Designing a minibinder against an Arc family DNA-binding protein

The target is an Arc family DNA-binding protein from Rhizobium meliloti, or possibly one domain of it. The site is a long, mostly helical stretch in the C-terminal half of the sequence, where leucines, alanines and tyrosines lie among polar side chains. A 78-residue minibinder meets it with two helices.

Target sequence: MTERVQFKLMIPSDLKEALESAAHENRRSLSAEIIHRLSASIEADTAEKKEVDAAPLKDLDDAAESLSSINAKYEALLADAQAIHRAYTATMKKLLKDDKTS

Starting binder sequence: SKKKAIKRLKKLEQKGLKNVELIIKSPKKTLKKYKKRLRKSKDSGKKKKLIKEIERNQRILDEHLEVSELMKEDLAAN

Predicted complex (target, then binder):
């Protein structure tokens, strides 16, 4: 049995009007509409957390392994880009310096 | 001939820069996804392995950004 307690807060009048309209559409009181929306928000947060935390051990290990595979590909591509840039810089230096030795 | 060699080098560098820019986009999306999953998990034992890979991904992204800046500067100078 859930005990109900009183709680006072000030909300923008536009928000109150929107909640009153939603409560009317859902055929319940303003208080019930607010409680429903707050409970649903908390349940959605809990369900999302449960999904991540309750995920099989393989899901977290699978995520790490998947990211490890992606990282290996990026490291290879980084090495290629660095090699291209080093070759560009070294060759450009050589070509520009030929004017000095002549 | 030297003018042609410089033109070919610039083309190669531009292609390399384009590839780096594509690589930068993919890790940004991936990193956001895995960081969100990490924030919501409380299993510290399994988090360690994923944290290491996220940190590795961040270092790779930082290195690609640095290379892309160097490539842009060199292309603009020439």
């Amino acid at each position: 049995m859930t005990e109900r307690v009183q709680f006072k807060l000030m909300i923008p009048s536009d928000l109150k009007e929107a909640l009153e309209s939603a409560a009317h559409e859902n055929r319940r009181s303003l208080s019930a509409e607010i409680i429903h929306r707050l409970s649903a928000s908390i349940e959605a947060d809990t369900a999302e957390k449960k999904e991540v935390d309750a995920a099989p051990l393989k899901d977290l290990d699978d995520a790490a392994e998947s990211l490890s595979s992606i990282n290996a590909k990026y490291e290879a591509l980084l090495a290629d880009a660095q090699a291209i840039h080093r070759a560009y810089t070294a060759t450009m230096k050589k070509l520009l310096k030929d004017d000095k030795t002549s | 001939s030297k003018k042609k060699a410089i033109k070919r080098l610039k083309k190669l560098e531009q292609k390399g820069l384009k590839n780096v820019e594509l690589i930068i986009k993919s890790p940004k999306k991936t990193l956001k996804k895995y960081k969100k999953r990490l924030r919501k998990s409380k299993d510290s034992g399994k988090k360690k392995k994923l944290i290491k890979e996220i940190e590795r991904n961040q270092r790779i992204l930082d290195e690609h950004l640095e290379v892309s800046e160097l490539m842009k500067e060199d292309l603009a100078a020439n």

All structures and changes in binding described here are computed by a model, not measured. Each round makes substitutions in the template, the best design so far, and they are carried forward only if the prediction improves.

1. Lys46Ile + Glu53Asp alters the binder's second helix. Lys46 rests on target Leu57 and Leu60, while Glu53 lies against target Leu67 and Ser68 and hydrogen-bonds to Asn71. The modelled interaction gets weaker, and the variant cannot be placed reliably on the target. Aspartate may be too short to reach as glutamate does, though Lys46Ile could also be responsible.

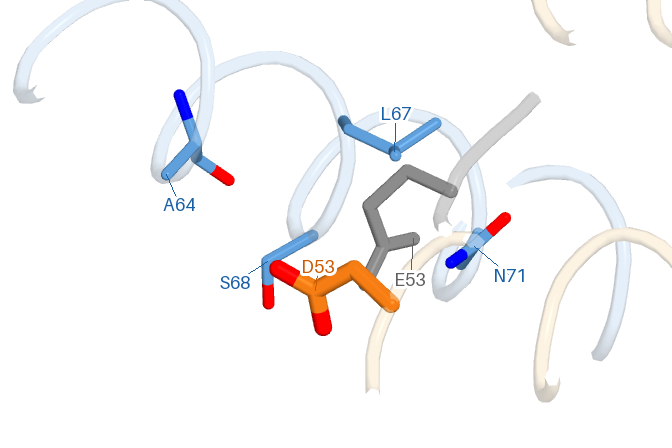
Glu53Asp near target Leu67, Ser68 and Asn71, with the old side chain gray, the new one orange and target residues blue. Only one of the repeated predictions is pictured each time, with dashes for its possible hydrogen bonds; the text counts only contacts that most of the models share.

2. Asp74Leu + Asn78Phe changes the binder's C-terminal end, where Asp74 hydrogen-bonds to target His85 and Asn78 to target Tyr88. Predicted binding is essentially unchanged, so the template stays. The leucine lies against target His85 and Tyr88, and the phenylalanine reaches Met92 and Leu96. Nonpolar contact may roughly repay the lost hydrogen bonds.

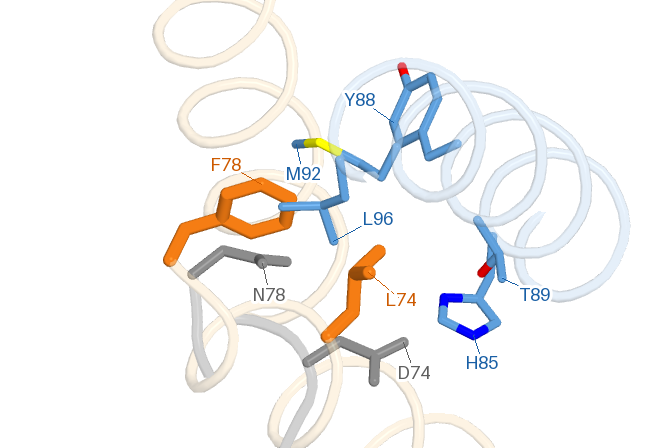
Asp74Leu + Asn78Phe beside target His85, Tyr88, Met92 and Leu96, with the old binder superimposed on the new pose.

3. Glu53Phe + Arg56Asn replaces the glutamate bonded to target Asn71 and an arginine that hydrogen-bonds to target Ser68 and forms a salt bridge with Glu75. The pair is computed to be unfavorable. No dependable binding geometry emerges, but giving up these polar interactions is a plausible cause.

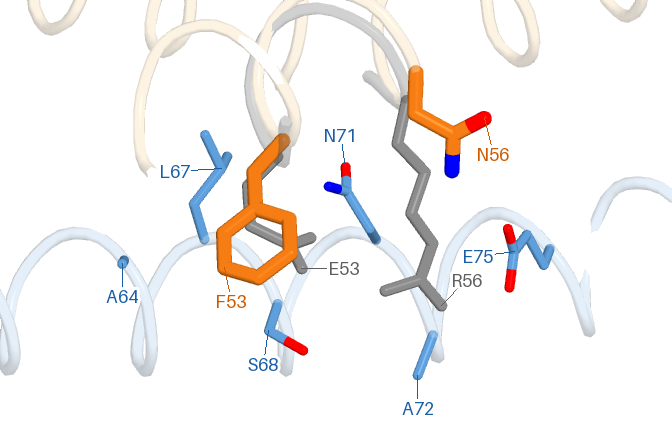
Glu53Phe + Arg56Asn superimposed on the template's pose, near target Ser68, Asn71 and Glu75.

4. In Thr30Asp + Asn57Leu, the original threonine only grazes target Leu67 and Ile70, while the asparagine touches target Leu67 and hydrogen-bonds to Asn71. The result is a large predicted gain, and this variant becomes the template. Both new side chains engage target Tyr74, Asp30 through a hydrogen bond and binder Leu57 through packing. Tyrosine offers a polar hydroxyl on a nonpolar ring, so a carboxylate and a leucine probably suit it well. This round cannot divide the credit between them.

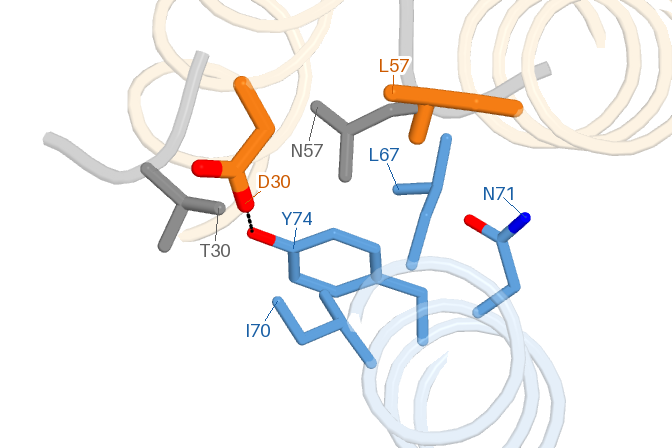
Thr30Asp + Asn57Leu with target Leu67, Ile70, Asn71 and Tyr74.

5. Glu13Phe + Tyr34Val alters the first helix. Glu13 hydrogen-bonds to target His85 and touches Tyr88; Tyr34 covers target Ala63 and Leu67 and hydrogen-bonds to Ser66. The predicted effect is strongly negative, and the binder's placement becomes uncertain. Valine lacks tyrosine's reach and hydroxyl, which may matter, although the phenylalanine could contribute too.

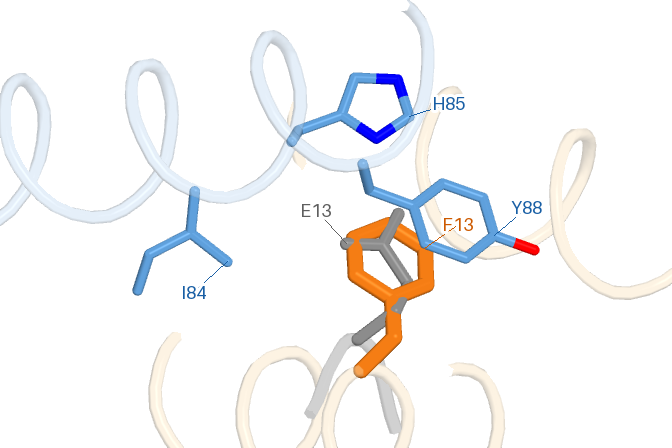
Glu13Phe superimposed on the template's pose, beside target Ile84, His85 and Tyr88.

6. Glu13Trp + Asp74Asn removes carboxylates that each hydrogen-bond to target His85. This is predicted to diminish binding. Trp13 still lies against target His85 and Tyr88, and Asn74 keeps a hydrogen bond to target Thr89, but neither hydrogen-bonds to the histidine. Leaving it without either polar partner may explain the loss.

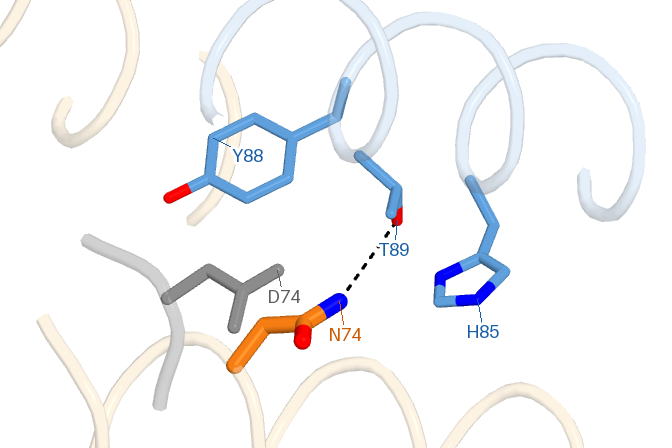
Asp74Asn with target His85, Tyr88 and Thr89.

7. Ser41His + Leu57Ala changes a loop serine that touches target Leu60 and the binder leucine resting on target Tyr74. The modelled interaction gets much weaker. His41 retains the loop contact, whereas Ala57 loses the tyrosine and merely brushes target Leu67 and Asn71. Alanine is probably too small to cover the ring.

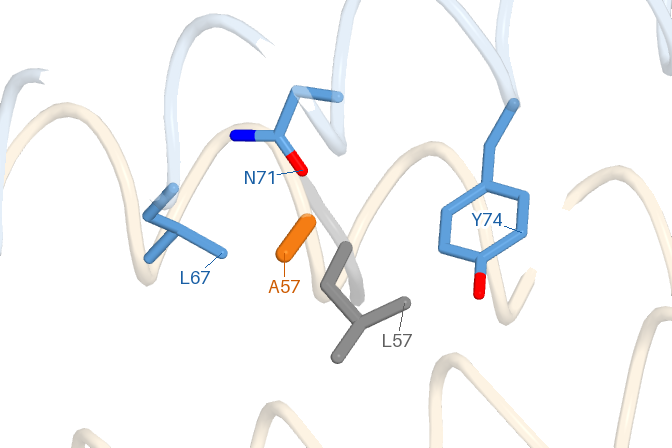
Binder Leu57Ala with target Leu67, Asn71 and Tyr74.

8. Ser26Asp + Leu57Asn replaces binder residues that both contact target Tyr74, the serine also through a backbone hydrogen bond. A large predicted loss follows. Asp26 touches the tyrosine without that bond, and the restored Asn57 returns to target Asn71. Together with round 7, this suggests that leucine packing matters at binder position 57, although neither round changes it alone.

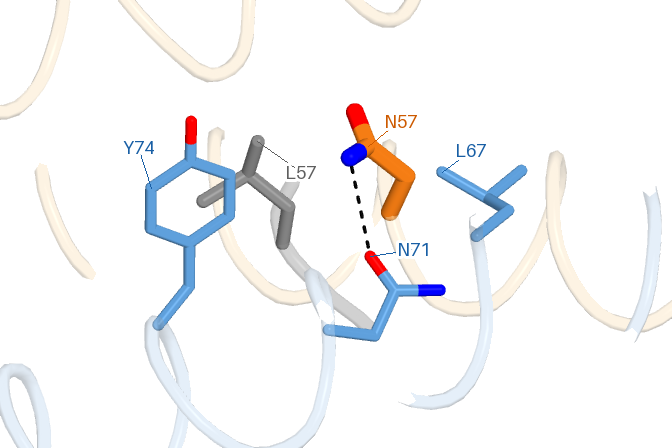
Binder Leu57Asn with target Leu67, Asn71 and Tyr74.

9. Asp43Ala + Arg56Asn replaces a loop aspartate touching target Leu57 and the arginine paired with target Glu75. The computed effect is about neutral, and neither substitution is kept. Ala43 contacts target Pro56 and Leu57, while Asn56 scarcely reaches target Asn71. Binder Arg59 takes over the salt bridge, which may make Arg56 dispensable. By inference, Glu53Phe is the likelier cause of the loss in round 3.

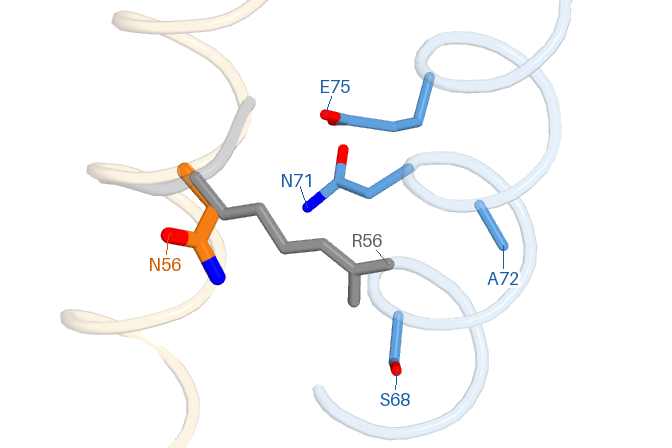
Arg56Asn with target Ser68, Asn71 and Glu75.

10. Leu9Ser + Glu53Val exchanges a leucine lying among target Tyr88, Thr91 and Met92, along with the glutamate bonded to target Asn71. The combination is computed to be highly unfavorable and yields no trustworthy pose. Valine's side chain cannot hydrogen-bond, and serine offers little nonpolar surface, so either could contribute.

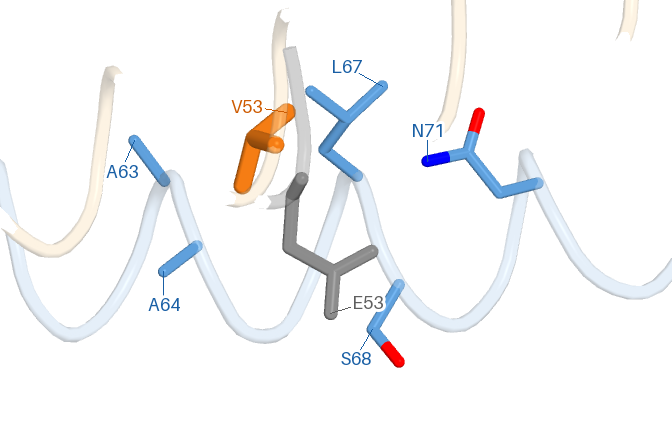
Glu53Val superimposed on the template's pose, near target Leu67, Ser68 and Asn71.

11. Ile60Glu + Glu63Tyr acts on the middle of the second helix, where Ile60 meets target Asn71, Tyr74 and Glu75, and Glu63 meets target Leu78. Predicted binding diminishes sharply. The new contacts cannot be assigned with confidence, but a carboxylate in place of isoleucine might both spoil the packing and repel target Glu75.

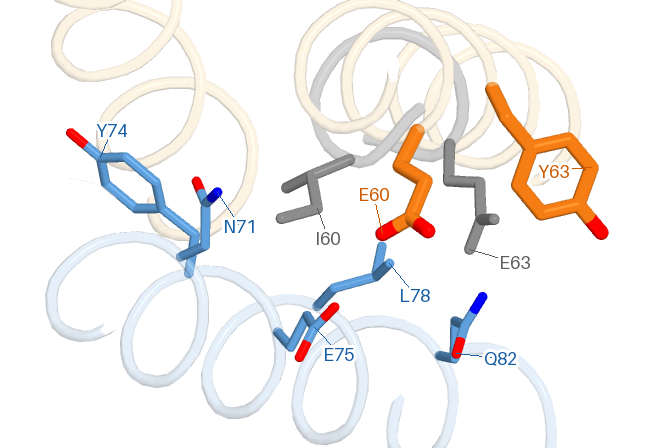
Ile60Glu + Glu63Tyr superimposed on the template's pose, near target Tyr74, Glu75 and Leu78.

12. Asp43Val + Lys46Val replaces the aspartate beside target Leu57 and a lysine that, in this template, forms a salt bridge with target Asp61. The predicted loss is large. Val43 contacts target Pro56 and Leu57, Val46 contacts target Leu57, Leu60 and Asp61, and binder Lys49 picks up the salt bridge. These local contacts do not explain the result, though some distant packing on target Gln82 and His85 disappears.

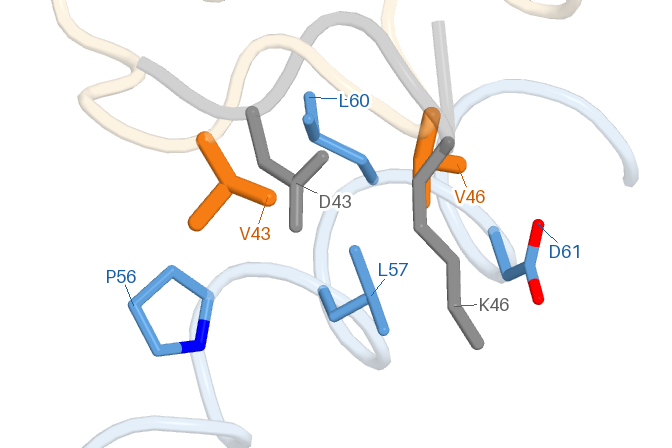
Asp43Val + Lys46Val with target Pro56, Leu57, Leu60 and Asp61.

13. In Ile6Leu + Val67Ser, the original isoleucine sits against target Met92 and Leu95, and the valine against target Ala81 and Gln82. The predicted effect is negative. Leu6 keeps the same partners, but Ser67 makes only glancing contact with target Leu78 and Gln82. Lost nonpolar packing at binder position 67 is a likely cause.

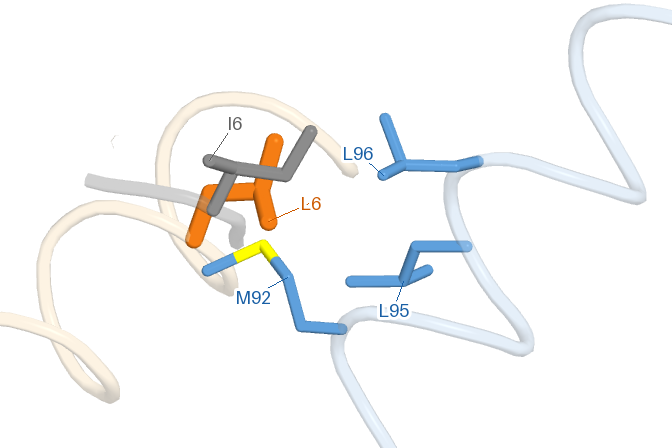
Ile6Leu with target Met92, Leu95 and Leu96.

14. Ile6Tyr + Val67Tyr places aromatic rings at the same positions, which face target Met92 and Leu95, and Ala81 and Gln82. The modelled interaction weakens. Tyr6 keeps its partners, and Tyr67 hydrogen-bonds to the target backbone at Ala81 and Gln82 and touches His85. However, binder Leu70, Asp74 and Asn78 each lose packing, suggesting that the added bulk displaces its neighbors.

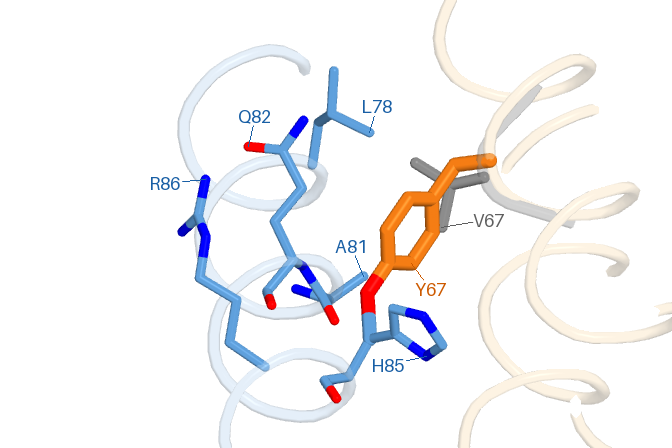
Val67Tyr near target Ala81, Gln82 and His85, with the old binder superimposed on the new pose.

15. Glu13Thr + Leu70Tyr changes the glutamate hydrogen-bonded to target His85 and a leucine resting on the same ring. Predicted binding stays about level, and the template is retained. Thr13 only skims target Ile84 and Tyr88, while Tyr70 maintains contact with the histidine. The Glu13 hydrogen bond therefore appears dispensable, at least alongside this tyrosine.

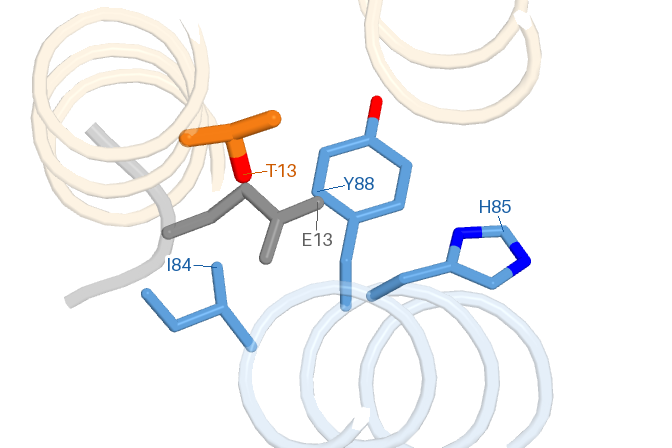
Glu13Thr with target Ile84, His85 and Tyr88.

16. Arg37Lys + His64Asn replaces an arginine lightly touching target Asp59, Leu60 and Ala63, and a histidine lying against target Leu78. The pair is computed to be unfavorable. Lys37 reaches target Leu57, but Asn64 nearly loses target Leu78, and binder Val67 parts from target Ala81. Thinner packing along the second helix may be responsible.

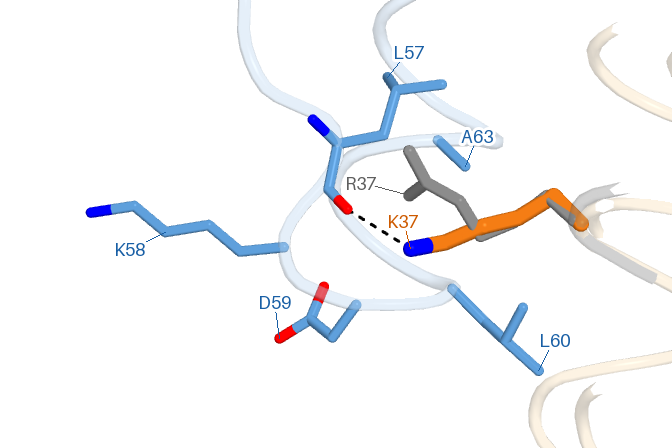
Arg37Lys near target Leu57, Asp59 and Leu60, with the old binder superimposed on the new pose.

17. Leu9Ala + Pro27Ile replaces the leucine among target Tyr88, Thr91 and Met92 and a proline against target Tyr74. This is predicted to boost binding, and the variant becomes the template. Ala9 keeps only Tyr88, and Ile27 stays on Tyr74. Binder Ala5, Lys10 and Ile23 gain contacts with target Leu95, Tyr88 and Tyr74, respectively. A smaller side chain, the removal of a helix-distorting proline, or both may let the first helix settle more closely.

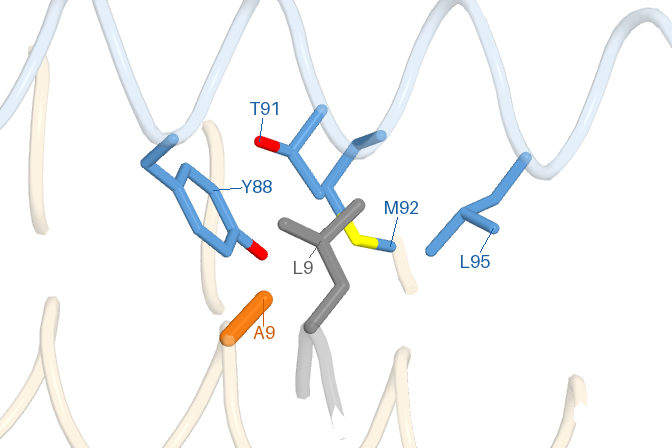
Leu9Ala with target Tyr88, Thr91, Met92 and Leu95.

The best design carries Leu9Ala + Pro27Ile + Thr30Asp + Asn57Leu. Its interface is modelled with confidence, and its predicted gain over the starting binder is large.

Final binder sequence: SKKKAIKRAKKLEQKGLKNVELIIKSIKKDLKKYKKRLRKSKDSGKKKKLIKEIERLQRILDEHLEVSELMKEDLAAN

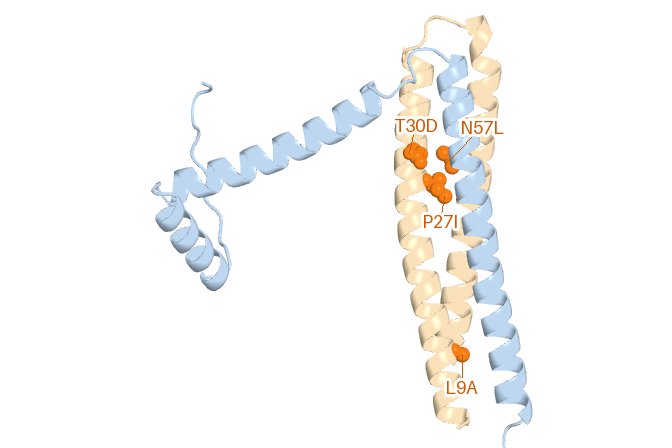
The final complex, with the target pale blue, the binder pale orange and side chains that differ from the start as orange spheres.

The predictions favor a binder that surrounds target Tyr74, with nonpolar side chains at binder positions 23, 27, 57 and 60 and hydrogen-bonding partners at 26 and 30. Nearby, they favor keeping Glu53 against target Asn71 and Tyr34 over target Ala63, Ser66 and Leu67. Farther along, binder His64 and a compact Val67 cover target Leu78, Ala81 and Gln82, target His85 appears to want a polar partner at binder position 13 or 74, and binder Ile6 and a small Ala9 suit the stretch from target Tyr88 to Leu95.

The predictions disfavor variants that shrink binder Leu57 or make it polar, replace Glu53, put an acid at binder position 60, exchange Lys46 for a branched nonpolar residue, or turn Val67 into serine or tyrosine. Because the substitutions come in pairs, each of these preferences is an inference. Overall, added hydrophobic bulk alone brings no reliable predicted gain, and the favored designs combine close packing around target Tyr74 with the polar contacts that flank it.